The target is DNA-directed RNA polymerase subunit beta from Nocardia fluminea, and the sequence used here may be a single domain of it. Its site combines a helix bearing a tryptophan, a largely hydrophobic patch on neighbouring strands, and several arginines in the surrounding loops.

Target sequence: MTGRITMRAGLVGAVMMPIELAHRVRTTLDVRGVAPLPIIGHPRATMWTFLVRGDIVPVGDPAEVARLWAARVVVIRDGDIALPSPAPDPLMIRTWISPAISAFRPSGSVVLECARQCLAGQPRR

Starting binder, a nanobody (VHH): QVKLQESGGGLVQPGGSLRLSCASSVPVSRFHNMGWYRQAPGKQRELVAGIDKKGSTVYADSVKGRFTISRDDAKNTVFLQMNSLTTEDTAVYYCNAILIERGDIDEYWGQGTQVTVSS

Folding the sequences together gives this model.
């Protein structure tokens, strides 16, 4: 697709998760004063991507790996990260939920830990 | 367009085995990860097993040691070998894949295949 904007992960990473979990994480981090959060929406996949500092260490505990996988939480530590184009996107591939207006990025490990906490608090019915 | 098609479900007695297949219309090596989920009547869909692009695997505790996920890139297929089945394994099994290419993310689900473990 012509006009694609990407950045290489490394110093900046990503944490992707389903919208329902992402809302809870955003709300929790806002209350804790971790804001604004740069967030990309993926309407077709019903996912949000938090742009973060690339400080996430690999999860060593297999039970935690399984919990994140079951929740469809995806951690991007390398490769490309596609950003919303400033031009209109009639295909609705990517959009800013919360734009990146500065170089600030929340800690990736903080975002991931918040997601774990939100999952542990979810009722099982 | 990416399509996932499950097969291999059916009726089996307790202690029996089944092998599920998930055929992909595109090379399975392209997916960031693939996995099997299941949903029993009245329960939420749950992860059974997953395999990532590097071949690392994850399993739900309830199936560890009994189920094996594998990927055959030449056949564009992911398999779930299910051994020592019990009635608790009765569910619809769904194939799932996450594709991340050029920074885009897409998620795909198959239609599901019924597994029934009954005497």

Numbering runs sequentially along each chain and follows no antibody scheme. Every complex here is a computed model, and every outcome is a prediction drawn from such models rather than a measurement.

At the start, binder N33, Y37, L47, D52 and V58 gather around target W69 on the helix. Binder H32 and I105 rest on the strands, while D104 and E107 in CDR3 pair with target arginines.

## Round 1: R102G and I105V

The CDR3 mutations R102G and I105V together leave predicted affinity about the same, and the starting design remains the running best. Binder R102 lies against target R4, bringing like charges close. Glycine gives up both the packing and the repulsion, which may offset each other, and keeps the backbone hydrogen bond to R4. The shorter V105 still reaches target M16 and H42.

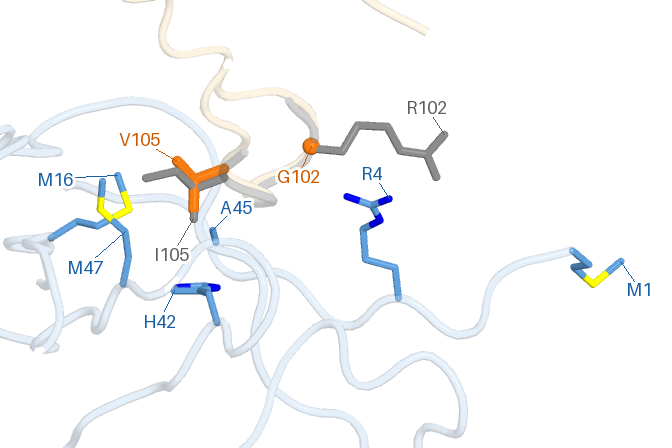
R102G and I105V near target R4, M16 and H42, with old side chains in gray, new ones in orange and target residues in blue. Here and below, any dashes link polar atoms that lie close in one sampled model; the text counts only contacts that most of the models share.

## Round 2: G50Y and V58W

With G50Y and V58W in CDR2, the design underperforms badly in silico. Beforehand, binder G50 grazes target W69, and V58 fits against target V65, A66 and W69. The variant cannot be placed reliably, so its contacts are unknown. The large aromatics may crowd the helix, though their effects cannot be separated.

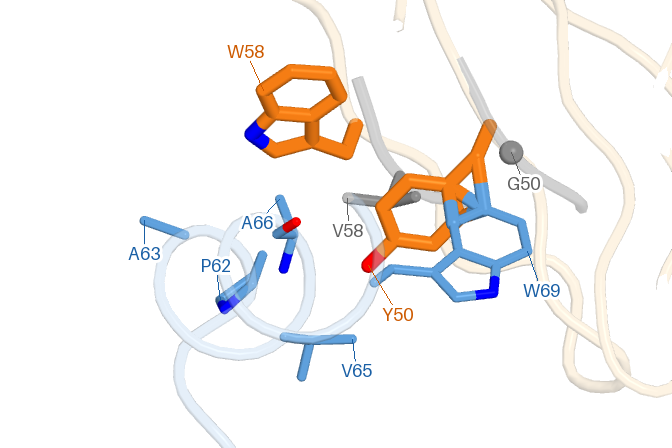
G50Y and V58W beside target V65, A66 and W69.

## Round 3: N33D and D106G

Pairing N33D in CDR1 with D106G in CDR3 is expected to reduce affinity, and neither is kept. Binder residue 33 stays against target W69, while residue 106 loses a marginal contact with target A45. These small differences do not explain the result. A carboxylate beside the tryptophan or a more flexible CDR3 could be responsible.

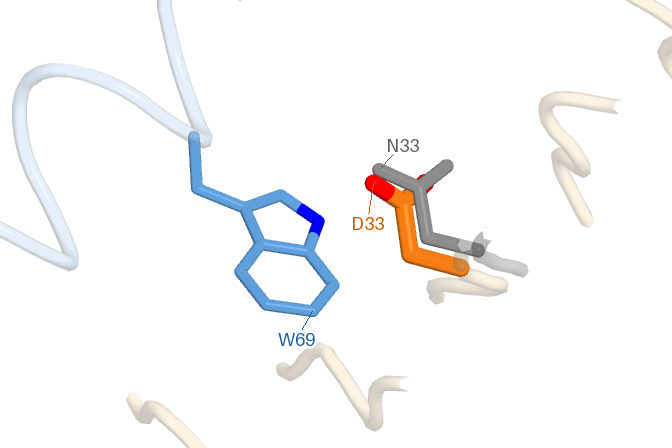
N33D next to target W69.

## Round 4: D52Y

The modelled interface deteriorates with D52Y alone. This CDR2 aspartate lies against target W69, and tyrosine extends the contact to target V65. However, binder Y37 loses its hydrogen bond to the W69 backbone. The larger ring probably changes how the helix sits on the framework, at a cost the added contact does not repay.

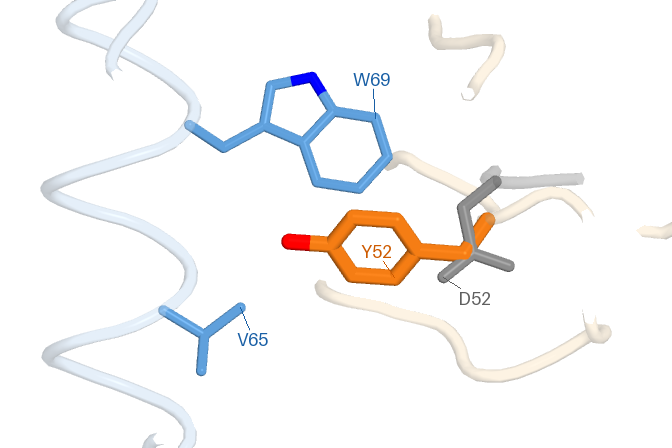
D52Y with target V65 and W69.

## Round 5: G50P and D106N

G50P and D106N are predicted to destabilize the complex severely. In the running best, binder G50 and D106 only brush target W69 and A45, respectively, and the variant yields no dependable binding arrangement. Proline removes a backbone NH and could distort the strand leading into CDR2, but a contribution from D106N cannot be excluded.

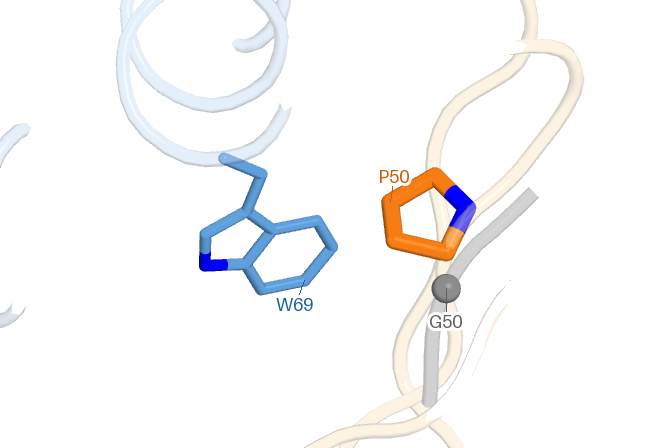
G50P beside target W69.

## Round 6: D104F and D106S

The CDR3 variant carrying D104F and D106S underperforms the running best in silico. Binder D104 forms salt bridges with target R4 and R94, which phenylalanine exchanges for packing against target R4 and I93. Binder S106 makes no lasting contact, and R102 loses its backbone hydrogen bond to target R4. This arginine-rich edge seems to suit an acid better than a hydrophobic ring, although D104F is not tested alone.

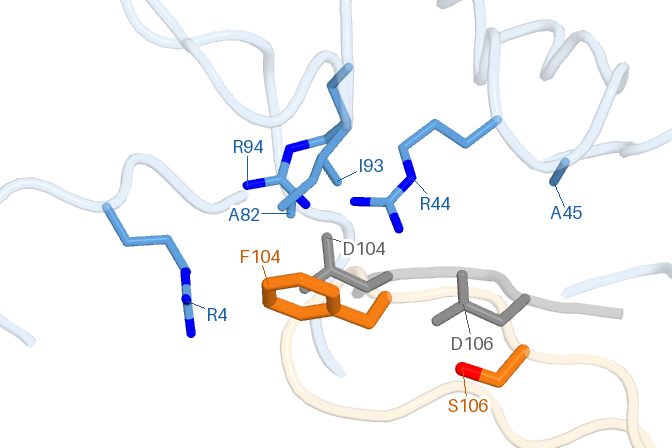
D104F and D106S among target R4, A45, I93 and R94.

## Round 7: V58I

V58I makes no appreciable difference in silico and is not carried forward. Isoleucine at this CDR2 position keeps contact with target A66 and W69 but no longer packs against V65. The helix face appears to accept either branched aliphatic side chain.

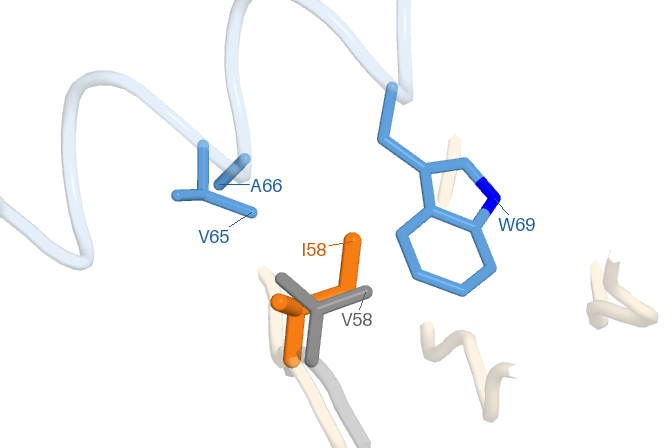
V58I facing target V65, A66 and W69.

## Round 8: D52Y and D104G

Combining D52Y with D104G is expected to reduce affinity sharply, so the starting design is still the running best. There, binder D52 meets target W69 and D104 bridges target R4 and R94, whereas the variant has no trustworthy placement. The loss exceeds that from D52Y alone, suggesting further harm from removing the charge at 104 or loosening the loop with glycine.

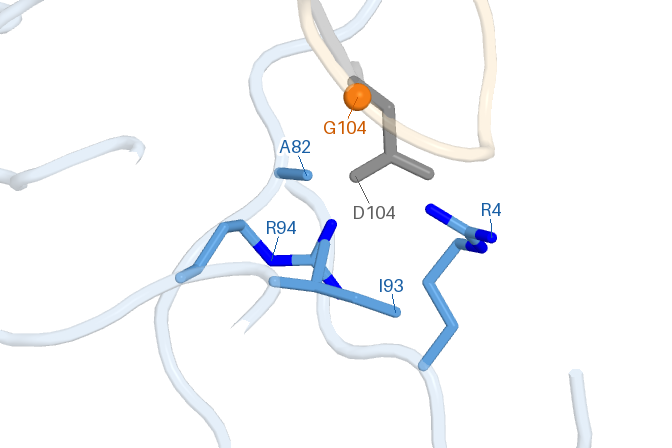
D104G near target R4 and R94, with the variant laid onto the earlier design's pose.

## Round 9: S56K and I100V

With S56K in CDR2 and I100V in CDR3, the modelled interface improves, and the variant becomes the running best. Binder S56 has no consistent contact, while K56 just reaches target W69. V100 skims target V74 and I76, much as isoleucine does.

The clearer gains lie elsewhere: binder I98 now sits against target R72 and V74, and binder I105 also reaches V74. A smaller residue at 100 may let CDR3 settle closer to the strands, but neither mutation can be credited separately.

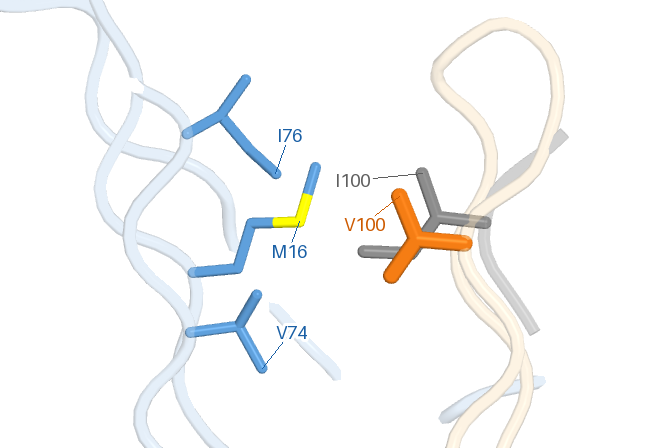
I100V near target M16, V74 and I76.

## Round 10: N33R and I51A

N33R in CDR1 and I51A in CDR2 are predicted to stabilize the complex, and both join the running best. Arginine preserves the asparagine's contact with target W69 and adds a hydrogen bond to the backbone of target V73. Binder residue 51 remains at the fringe of W69.

New packing also appears between binder Y37 and target R72, binder K56 and target V65, and binder D104 and target R94. Arginine's reach is a plausible explanation, since it can lie along a ring and still donate a hydrogen bond beyond it, though I51A may contribute.

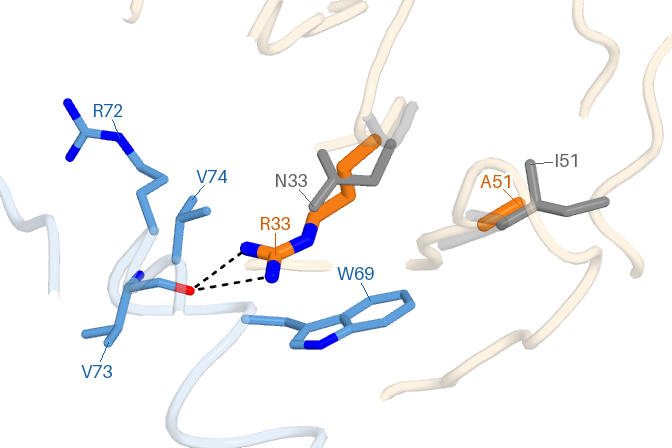
N33R and I51A with target W69, R72, V73 and V74.

## Round 11: H32F

H32F in CDR1 underperforms in silico and is dropped. Histidine contacts target V74, and phenylalanine covers both V74 and I76. Meanwhile, binder I98, D104 and I105 lose their packing against target R72, R94 and M47, respectively. The local hydrophobic gain apparently comes at the expense of CDR3's fit.

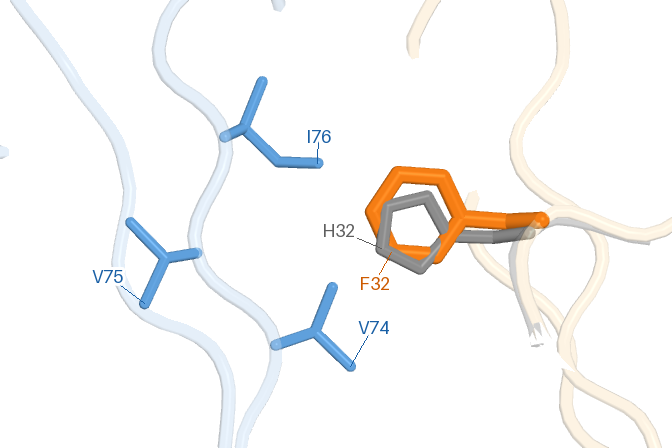
H32F beside target V74, V75 and I76.

## Round 12: G50Y and A51W

When G50Y and A51W are introduced in CDR2, the modelled interface deteriorates greatly. Y50 presses on target W69 more than glycine does, but W51 remains as peripheral as alanine. Binder R33 gains contact with target V74, while binder I98 and D104 lose their packing with target R72 and R94. As in round 2, added bulk near the helix seems hard to accommodate.

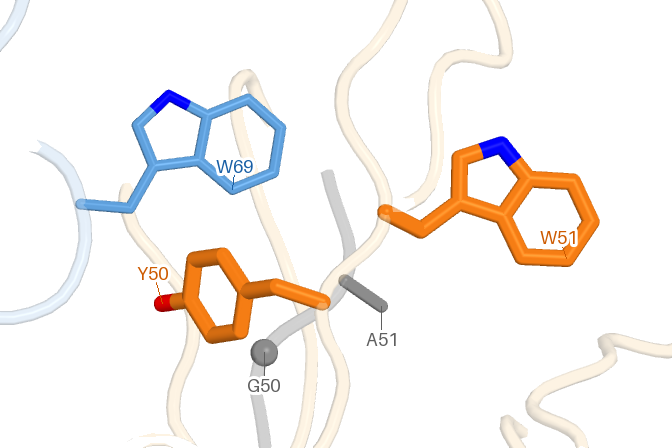
G50Y and A51W next to target W69.

## Round 13: H32Y and I105F

A large loss of affinity is expected from H32Y with I105F. Y32 keeps the contact with target V74 and adds a hydrogen bond to the target V75 backbone. F105 retains target M16, M47 and V74 but trades H42 for A45. Binder K56 also gains a hydrogen bond to the target V59 backbone.

Against these gains, binder Y37 and I98 stop packing against target R72, as does binder D104 against target R94. The pattern resembles round 11, suggesting that larger rings over the strands disturb the wider interface.

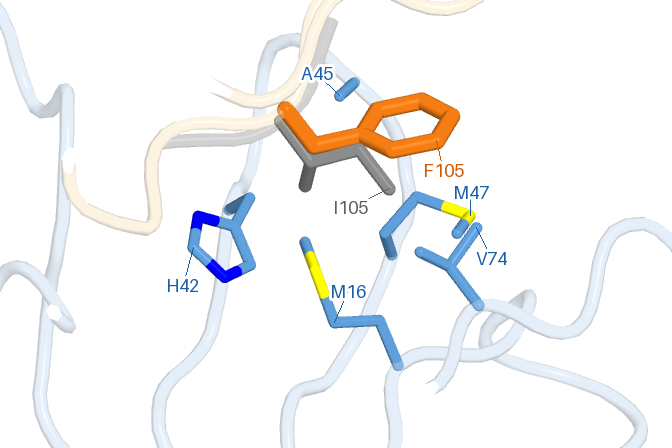
I105F among target M16, H42, A45, M47 and V74.

## Round 14: I105P

I105P outperforms the running best in silico and takes its place. Proline keeps the isoleucine's contacts with target M16, H42 and M47 while giving up V74, and binder V100 now rests against target M16. The gain belongs to this single mutation. Its compact, nonpolar ring probably fits the patch while restraining CDR3 in a suitable shape.

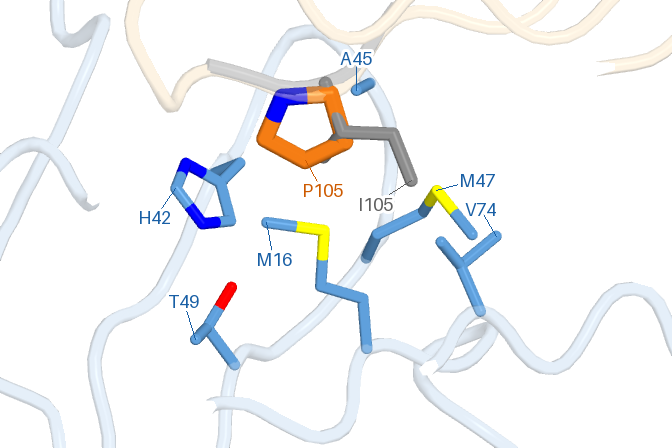
I105P with target M16, H42, M47 and V74.

## Round 15: P105S

P105S is predicted to destabilize the complex strongly, so proline stays. Serine leaves target M16, H42 and M47 to hydrogen-bond with target R94, and the binder shifts position. Binder H32 swaps its contact with target V74 for a hydrogen bond to the V75 backbone, and binder R33 picks up V74. Binder Y37 and I98 lose packing with target A70 and R72, and binder K54 approaches the like-charged target R77. A small polar residue seems unable to hold CDR3 on the hydrophobic patch.

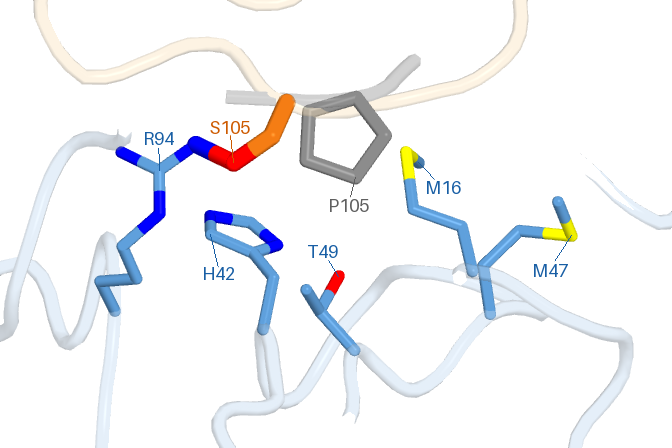
P105S near target M16, H42, M47 and R94.

## Round 16: R33N and G103Y

The reversion R33N, together with G103Y in CDR3, underperforms by a wide margin in silico, and neither is kept. N33 still meets target W69 but lacks the hydrogen bond to target V73. Where G103 lightly contacts target M16 and D80 to A82, tyrosine leans on A82 and makes a backbone hydrogen bond to target R94.

Binder R102 loses its packing and hydrogen bond with target R4, and binder Y37 loses contact with target R72. Losing arginine's reach and crowding the CDR3 turn could both matter.

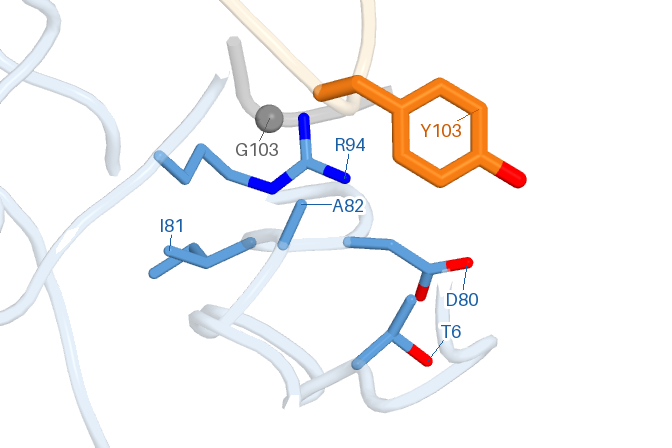
G103Y beside target D80, I81, A82 and R94.

The best design overall comes from round 14 and carries N33R, I51A, S56K, I100V and I105P. It far outperforms the starting design in silico, and its interface is predicted with confidence.

Final sequence: QVKLQESGGGLVQPGGSLRLSCASSVPVSRFHRMGWYRQAPGKQRELVAGADKKGKTVYADSVKGRFTISRDDAKNTVFLQMNSLTTEDTAVYYCNAILVERGDPDEYWGQGTQVTVSS

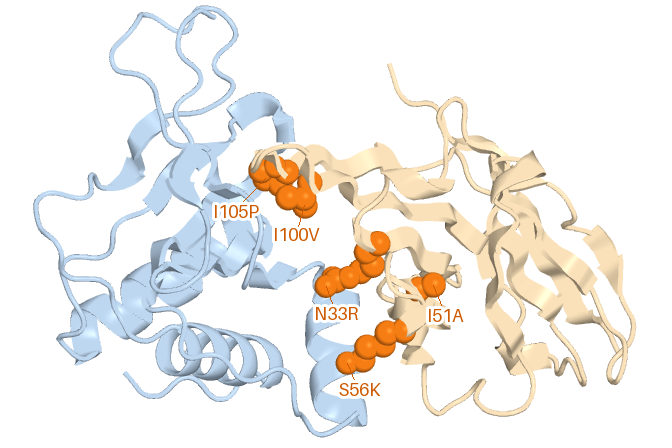
The whole final complex, with the target in pale blue, the binder in pale orange and side chains that differ from the start as orange spheres.

At the target helix, the predictions favor enclosing W69 with binder R33, Y37, L47, D52, K56 and a branched aliphatic residue at 58. Binder R33 and Y37 also supply hydrogen bonds to the target backbone. Tyrosine at 52 is disfavored, and glycine looks safest at 50, although every replacement there comes with another mutation.

Over the target strands, the models prefer compact side chains: histidine at binder 32, aliphatic residues at 98 and 100, and especially proline at 105 against target M16, H42 and M47. At the edges, they favor acids, with binder D104 pairing with target R4 and R94. Binder E107 likewise pairs with target R72, though it is never varied.

The predictions argue against serine at binder 105, removing the charge at 104, and adding large aromatics near the helix or strands, where a new local contact repeatedly comes with losses elsewhere in the interface.